Nanobody replacements against a DUF6876 domain-containing protein

The target was a DUF6876 domain-containing protein from Gammaproteobacteria.

Target sequence: MQTQLPDRRQLVSELADFCGTNCWYQHHFVKAMTYTDGVKYFADRTGSFWLIDVVATEFFQLLADQPFLSIIIKSDGNSCEIIVTDCNDNPLTVKQLSFTTMPEGEWKFYLTDDVLLLPSEY

Starting nanobody, numbered sequentially along the chain: QVQLQESGGGLVQPGGSLRLSCAASGDISGSIIYGWYRQSPGKQRELVATISLDGNTLHVYSVKGRFTISRENAKNAWYLQMNSLKPEDTGVYYCHAMDSYARKSWGQGTQVTVSS

The two are predicted to dock like this:
């Protein structure tokens, strides 16, 4: 049985329904970081729990210097570029991946107060 | 009590290289992330690079391609190879280790000065 990626427009609409979170899910390895209902939903729908792992193990440390991080993923459907910026869009680090499960497009997440969240949940 | 000690700092000309070492004594067994911060004159301390237990690395944009973090599991030591050094890299470099609850241990710092 082949797992189908969701339609981009449908997924964007679904994500917009997450205006806050009821639960904060602790990352299994970097226990100081949590993520929201919306982030969990995105990861379930796109098969991208690997993204949560990348954020936790690689980008979470940047919060020591910055109170707020934007995490922007530019996917072409086969590979992606992850750009992490401060609150003024200054790039802090960039990561290239030769794979992705994420649909084509630009996807954005915030990391602040030790919580990974969707912009709609901020 | 965990103690971290940096070594390898010094004075170097622009374009030069240095290799910083961090050695840990005591029990560091709870650490999951190892790294380097720096503090330039008149600025706040900033992250430079980290390496996780699994070998995943982060280098901040300003040093990517010039600096490389590495770790030796058997020696409880990690390193920062700094190439193509610029005057802007001048500062005190601190190693650190972080556990899964974001509690950090810090070294005392080693001075790096890049000047002609």
């Amino acid at each position: 049985m082949q797992t189908q990626l969701p339609d981009r427009r449908q997924l964007v609409s679904e994500l917009a329904d997450f205006c806050g979170t009821n639960c904060w899910y602790q990352h299994h390895f970097v226990k100081a970081m949590t993520y929201t209902d919306g982030v969990k939903y995105f990861a379930d729908r796109t098969g991208s729990f690997w993204l949560i792992d990348v954020v936790a193990t690689e980008f979470f440390q940047l919060l020591a210097d910055q109170p707020f991080l934007s995490i922007i993923i530019k996917s072409d459907g086969n590979s992606c570029e992850i750009i992490v910026t401060d609150c003024n869009d200054n790039p802090l680090t960039v990561k290239q991946l030769s794979f992705t499960t994420m649909p084509e497009g630009e996807w954005k997440f915030y990391l602040t107060d030790d919580v990974l969240l969707l912009p709609s949940e901020y | 009590q965990v103690q971290l000690q940096e070594s390898g700092g010094g004075l170097v000309q622009p374009g030069g290289s240095l290799r910083l070492s961090c050695a840990a004594s005591g029990d560091i067994s709870g650490s999951i992330i190892y790294g380097w911060y720096r503090q330039s004159p008149g600025k706040q301390r900033e992250l430079v690079a980290t390496i996780s237990l699994d070998g995943n690395t982060l280098h901040v944009y300003s040093v990517k391609g010039r600096f490389t973090i590495s770790r030796e599991n058997a020696k409880n030591a990690w390193y920062l190879q700094m190439n193509s050094l610029k005057p802007e890299d001048t500062g005190v470099y601190y190693c650190h280790a972080m556990d899964s609850y974001a509690r950090k241990s810090w070294g005392q710092g080693t001075q790096v000065t890049v000047s002609s």

All structures and binding effects here were computed, and experiments would be needed to confirm them.

The first mutant combined Ile32→Thr, Thr57→Ala, Met98→Ala and Ser100→Tyr, and was predicted to bind more weakly than the starting nanobody. Ile32 in CDR1 had rested against target Phe29 and Val30, while Ser100 in CDR3 had formed backbone hydrogen bonds with target Lys31 and Ala32. The other two positions had only grazed the target. No reliable binding arrangement emerged, though a polar threonine may have suited that greasy patch less well.

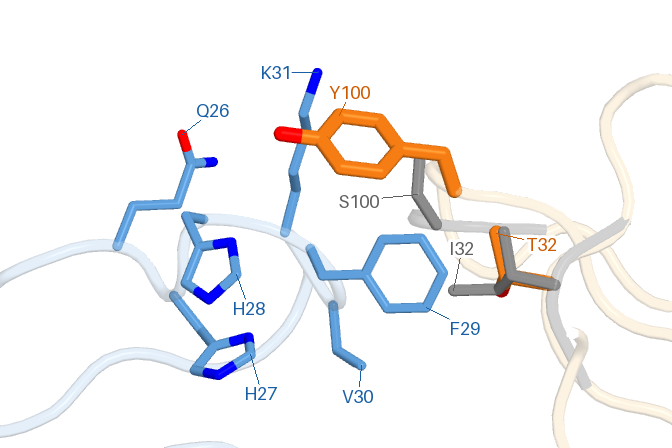
Ser100→Tyr and Ile32→Thr, overlaid on the earlier pose near target Phe29, Val30 and Lys31, with old side chains gray, new ones orange and target residues blue. The close-ups each come from a single predicted structure, whose polar contacts are dashed; the text counts only contacts that most of the models share.

With Ile33→Asn, Thr50→Lys, Leu53→Val and Ser100→Ile, predicted affinity was lower than at the start. Ile33 in CDR1 and Thr50 in CDR2 had both lain against target Gln61, and Leu53 against target Phe29. The mutant's placement was uncertain. A long, charged lysine might have been hard to fit beside that glutamine, but it was not tested alone.

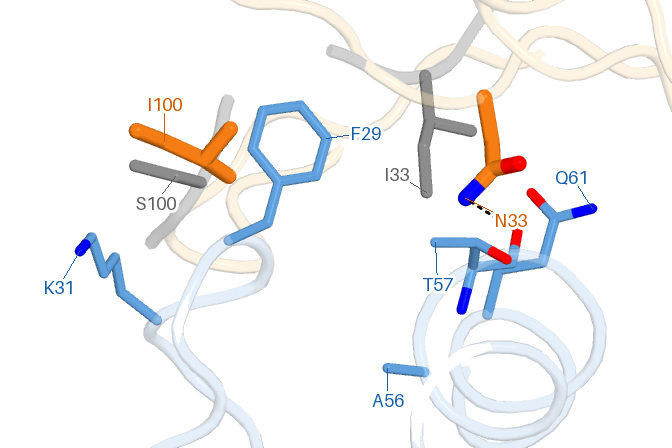
Ser100→Ile and Ile33→Asn, with target Phe29, Lys31, Thr57 and Gln61.

The mutant carrying Thr50→Asn, Leu58→Tyr and Met98→Ser was expected to be a weaker binder than the starting design. Leu58 in CDR2 had nestled among target Glu58, Phe59, Leu62 and Thr93, where a larger, rigid ring could have been awkward. With no dependable pose, that remained a guess.

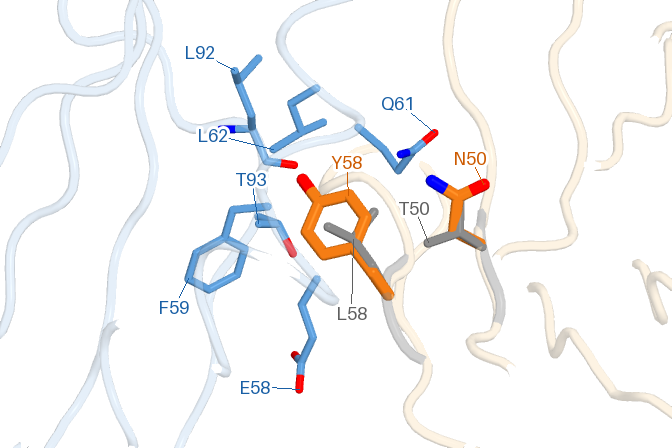
Leu58→Tyr and Thr50→Asn, overlaid on the earlier pose near target Glu58, Gln61, Leu62 and Thr93.

His96→Asn, Ser100→Trp and Lys104→Gln, all in CDR3, together scored below the starting design in the prediction. His96 and Lys104 had only brushed the target helix around Gln61, so suspicion fell on the bulky tryptophan, which might have disturbed the backbone pairing at position 100. The model could not place this mutant with confidence.

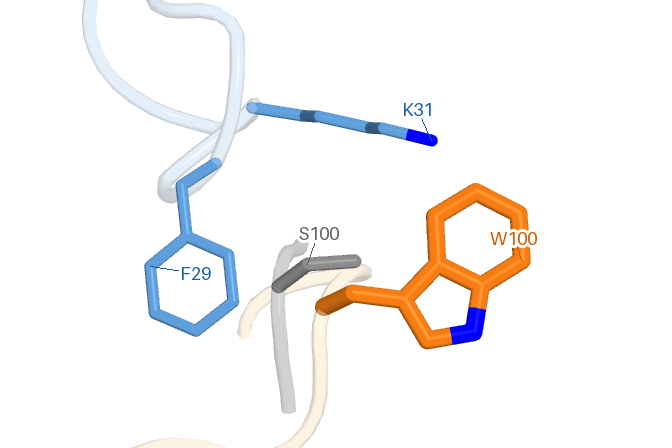
Ser100→Trp, overlaid on the earlier pose beside target Phe29 and Lys31.

The combination of Ser52→Thr, Leu53→Arg, His59→Gln and Lys104→Phe was predicted to bind more tightly than the start, and became the current lead. Phe104 settled against target Ala64, which the lysine had scarcely reached, and a ring is a plausible cover for an exposed methyl group. In CDR2, Thr52 began to graze target Thr57 and Glu58, Arg53 had less contact with target Phe29, and Gln59 lost the histidine's backbone hydrogen bond to target Thr93.

The nanobody framework also rearranged its contacts. Tyr37 gained a hydrogen bond and Arg45 a salt bridge to target Asp65. Leu47 gave up its contact with target Leu62 and its backbone bond to target Asp65, and Tyr61 lost its backbone pairing with target Leu92. No single replacement could be credited for the net gain.

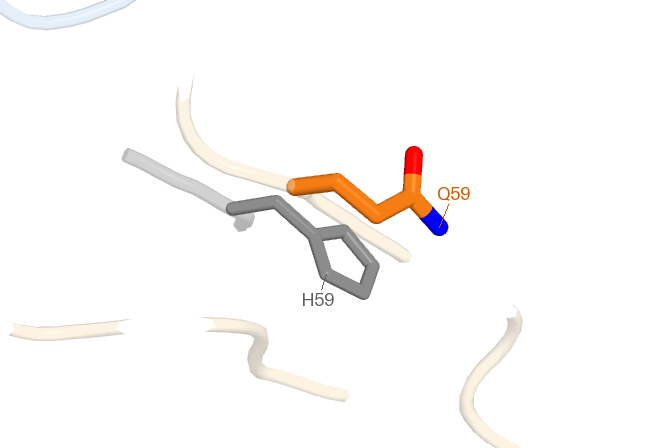
His59→Gln, with no target residue near enough to be drawn.

Adding Ile33→Tyr, Thr57→Ile and Tyr101→Thr gave a much lower predicted affinity than that of the current lead. Ile33 had sat against target Gln61 and Tyr101 against target Lys31, while Thr57 was peripheral. No trustworthy pose remained. Tyrosine may have crowded position 33, and threonine at 101 could not offer the broad face along which a lysine chain often lies.

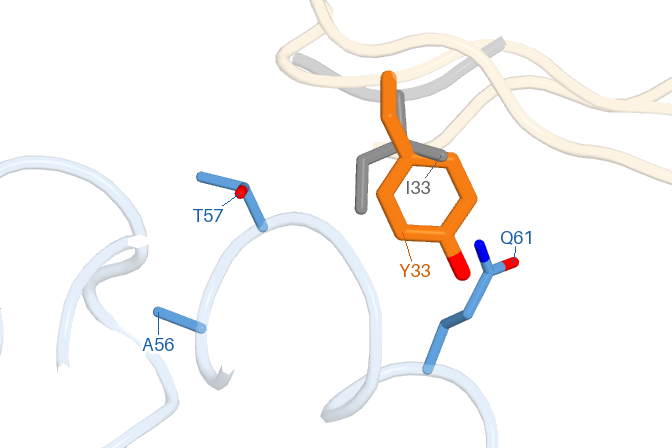
Ile33→Tyr, overlaid on the earlier pose near target Ala56, Thr57 and Gln61.

Phe104→His, made alone, was expected to yield a far weaker binder than the current lead. The phenyl ring had covered target Ala64, and with histidine the complex was no longer confidently modelled. This suggested that the contact depended on a large nonpolar surface, which a smaller, more polar ring supplied poorly.

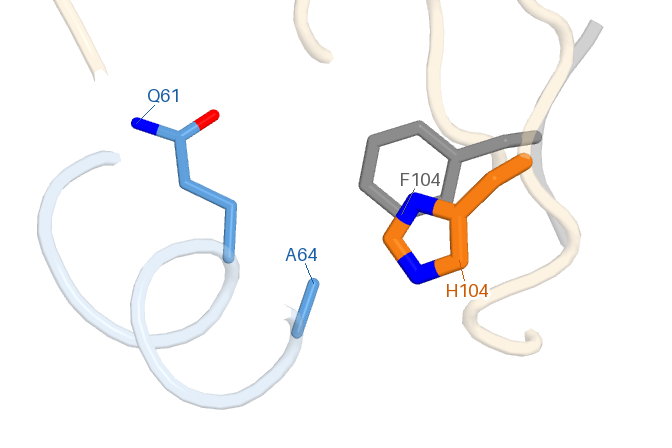
Phe104→His, with target Gln61 and Ala64.

The single replacement Ile32→Val scored far below the current lead in the prediction. Isoleucine had leaned on target Phe29 and Val30, and the valine mutant had no well-defined placement. Valine is just one carbon smaller, so contact with this hydrophobic loop seemed easily upset, at least in this background.

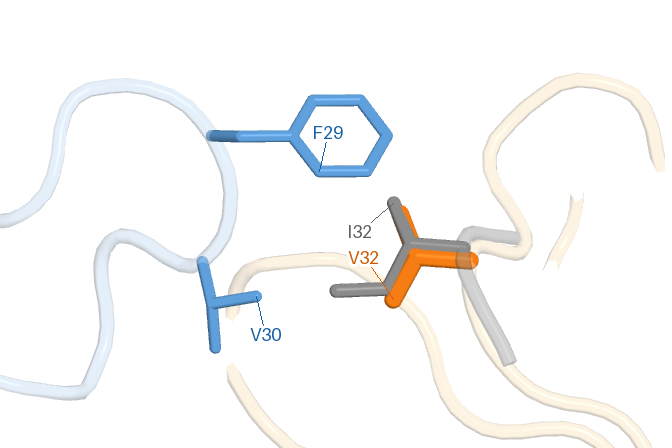
Ile32→Val beside target Phe29 and Val30.

When Ile32→Val was joined by Thr52→Ser and Leu58→Thr, the mutant was predicted to bind much more weakly than the current lead. Thr52 had made only glancing contact, whereas Leu58 had lain against target Phe59 and Thr93. The pose was again unreliable. Since the valine alone had already caused a large drop, little could be learned about its companions.

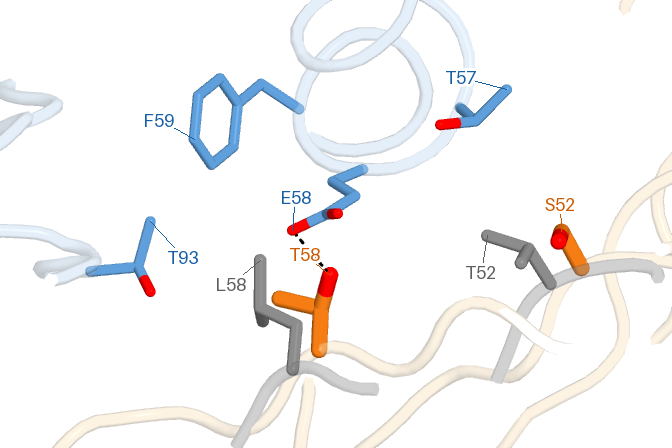
Leu58→Thr and Thr52→Ser, with target Thr57, Glu58, Phe59 and Thr93.

Ser31→Phe in CDR1 raised predicted affinity above that of the current lead and was carried forward. Neither the serine nor the phenylalanine made a persistent contact with the target, so the contacts did not explain the gain. An indirect effect on the shape of the loop was possible.

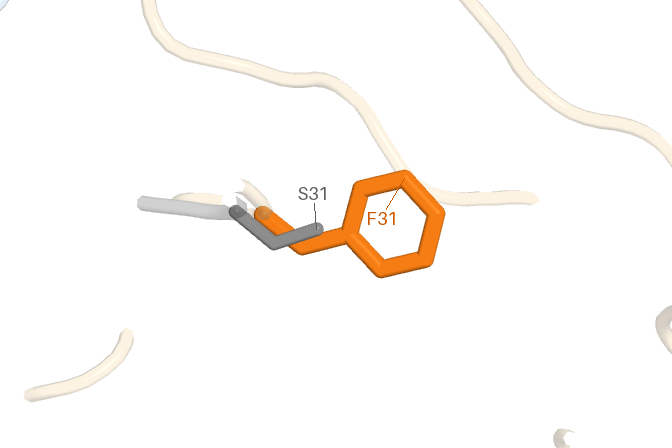
Ser31→Phe, with no target residue close enough to be shown.

The mutant with Ile33→Met, Asn56→Tyr, Leu58→Ile and Met98→Leu was expected to be a much weaker binder than the current lead. In that lead, Ile33 and Met98 flanked target Gln61, Asn56 met target Glu58, and Leu58 contacted target Leu62 and Thr93. No credible pose was found. Three of the replacements preserved hydrophobic character, so altered shape, or the extra bulk at 56, may have been responsible.

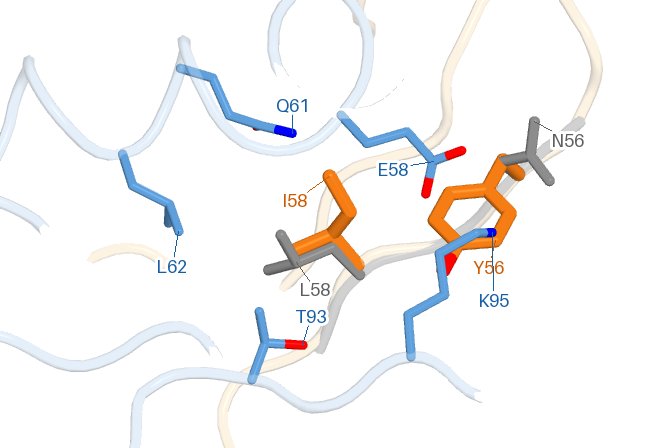
Leu58→Ile and Asn56→Tyr, overlaid on the earlier pose near target Glu58, Leu62 and Thr93.

For Ile32→Trp, Asn56→Pro and Leu58→Val, predicted affinity was lower than for the current lead. Trp32 kept target Phe29 and Val30 and also reached target Thr57, while Pro56 stayed against target Glu58. Val58 retained target Thr93 but traded target Leu62 for Glu58. Losing that leucine-to-leucine contact might have outweighed the tryptophan's wider reach.

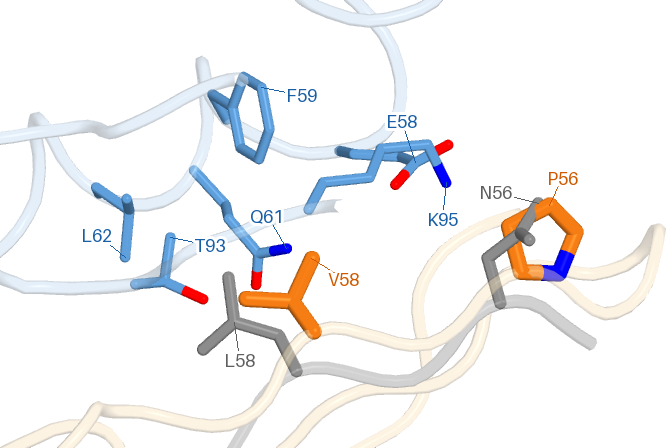
Leu58→Val and Asn56→Pro, with target Glu58, Phe59, Leu62 and Thr93.

Ile32→Val, Ile33→Val and Gln59→His together were predicted to bind more tightly than the current lead, and all three were kept. Val32 touched target Thr57 as well as Phe29 and Val30, and Val33 remained against target Gln61. The restored His59 made no lasting contact, where glutamine had skimmed target Leu92. Nearby, the nanobody's Thr52 now pressed against target Glu58, and Asn56 hydrogen-bonded to it.

The valine at 32 that had been so costly alone was therefore acceptable alongside Phe31, Val33 and His59. Perhaps the two smaller side chains let the reshaped loop sit closer, though none of the three replacements was isolated in this background.

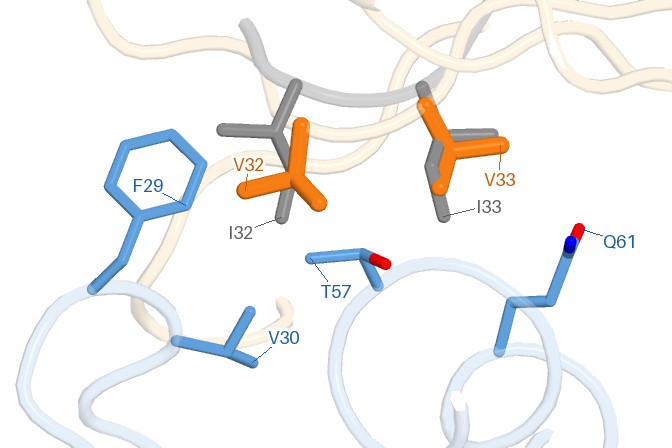
Ile32→Val and Ile33→Val, with target Phe29, Val30, Thr57 and Gln61.

A mutant bearing Val32→Ile, Asn56→Asp, Tyr101→Asp and Phe104→Lys was computed to score far below the current lead. Its pose was unresolved, but the chemistry suggested reasons. Aspartate at 56 replaced a hydrogen-bond donor with a negative charge beside target Glu58, and the rings that had covered target Lys31 and Ala64 were both gone. Any attraction between Asp101 and the target lysine apparently did not compensate.

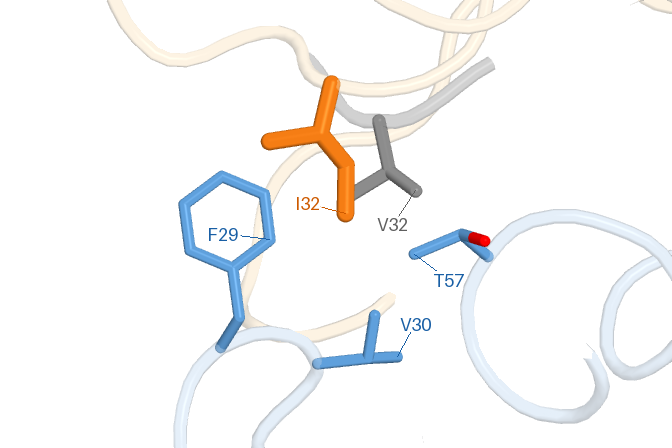
Val32→Ile, with target Phe29, Val30 and Thr57.

Val32→Ile, Asn56→Asp, Ser100→Ile and Tyr101→Asp also gave a much lower predicted affinity than the current lead's, without a secure pose. Phe104 was present this time, so keeping it was not enough. The shared aspartates remained suspects, and a β-branched isoleucine at 100 might also have strained the backbone pairing with target Lys31 and Ala32.

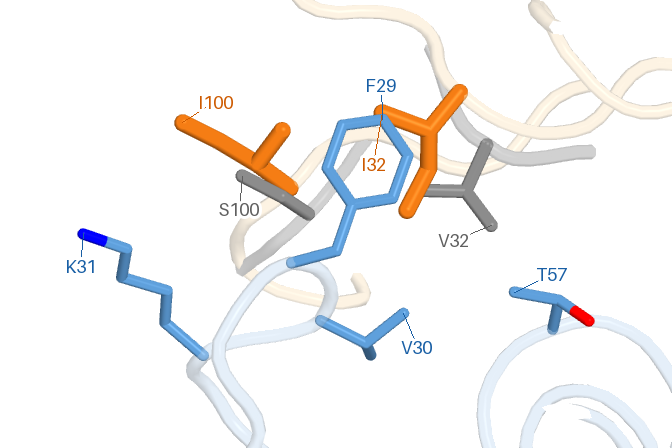
Ser100→Ile and Val32→Ile, with target Phe29, Val30, Lys31 and Thr57.

Thr50→Ile alone was predicted to bind far more weakly than the current lead. By this stage Thr50 both lay against target Gln61 and hydrogen-bonded to it, and the mutant could not be placed reliably. Isoleucine keeps the branching but swaps the hydroxyl for an ethyl group, which pointed to a need for a small, polar side chain here.

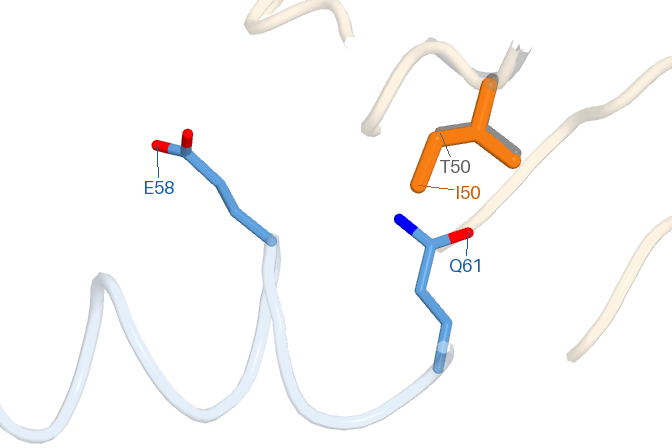
Thr50→Ile, overlaid on the earlier pose near target Glu58 and Gln61.

With Thr50→Ser, Thr52→Pro, Leu58→Ile and Ser100→Asn, the nanobody was expected to be a much weaker binder than the current lead. Ser50 kept the hydrogen bond to target Gln61 but not the packing. Ile58 left target Leu62 and Thr93 for Glu58, while the nanobody's Asn56 lost target Glu58 and its Tyr61 lost target Leu92.

There were gains as well. Pro52 added target Thr57, Met98 reached target Phe60, and Asn100 preserved the backbone pairing while bonding to the backbone of target Phe29. These seemed unable to offset the losses around CDR2.

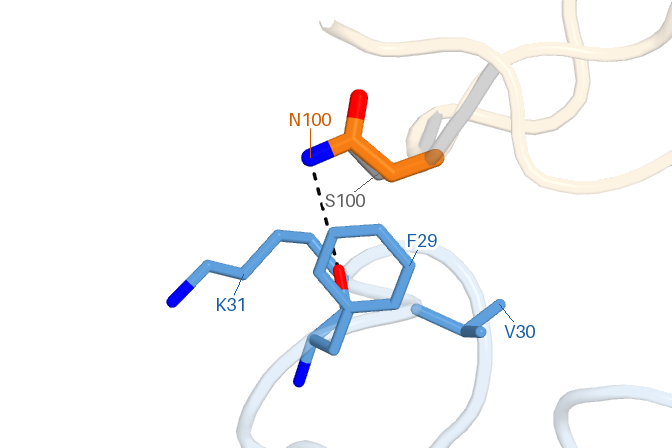
Ser100→Asn, with target Phe29, Val30 and Lys31.

Thr50→Tyr, Asn56→Gln and Phe104→Tyr together scored far below the current lead in the prediction, and no convincing pose was obtained. Tyrosine may have overfilled the space beside target Gln61, glutamine may have been too long to bond with target Glu58, and a hydroxyl was added to the ring facing target Ala64. Their separate costs were unknown.

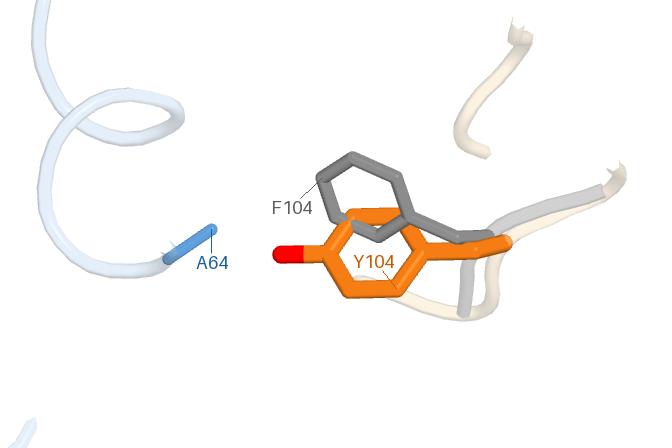
Phe104→Tyr, overlaid on the earlier pose beside target Ala64.

The best design overall carried Ser31→Phe, Ile32→Val, Ile33→Val, Ser52→Thr, Leu53→Arg and Lys104→Phe, with position 59 back to histidine. Its interface was confidently modelled, and it was predicted to bind much more tightly than the starting nanobody.

Final sequence: QVQLQESGGGLVQPGGSLRLSCAASGDISGFVVYGWYRQSPGKQRELVATITRDGNTLHVYSVKGRFTISRENAKNAWYLQMNSLKPEDTGVYYCHAMDSYARFSWGQGTQVTVSS

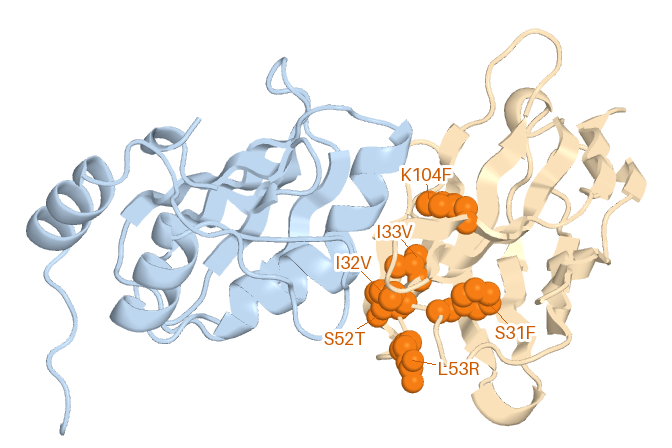
The whole final complex, with the target pale blue, the nanobody pale orange and side chains that differ from the start as orange spheres.

Along the target's helix, the predictions favored a small hydroxyl-bearing residue at nanobody position 50 for Gln61, flanked by Val33 and Met98, and a nonpolar ring at 104 over Ala64. Target Glu58 was met by Thr52 and the neutral donor Asn56, and target Asp65 by framework Tyr37. Leucine at 58 bridged target Leu62 and Thr93, with framework Tyr61 lying along target Pro91 to Thr93.

At the target's Phe29 to Ala32 loop, the predictions favored a hydrophobic residue at nanobody position 32, its best size depending on its neighbors, with Arg53 against Phe29, Ser100 pairing backbone to backbone, and Tyr101 against Lys31. Phe31 in the nanobody helped without a steady contact. The clearest things to avoid were isoleucine at 50, histidine at 104 and shortening residue 32 in isolation. Acidic residues at 56 and 101, bulk at 33 or 100, and any departure from leucine at 58 were also disfavored, though only in combination with other replacements.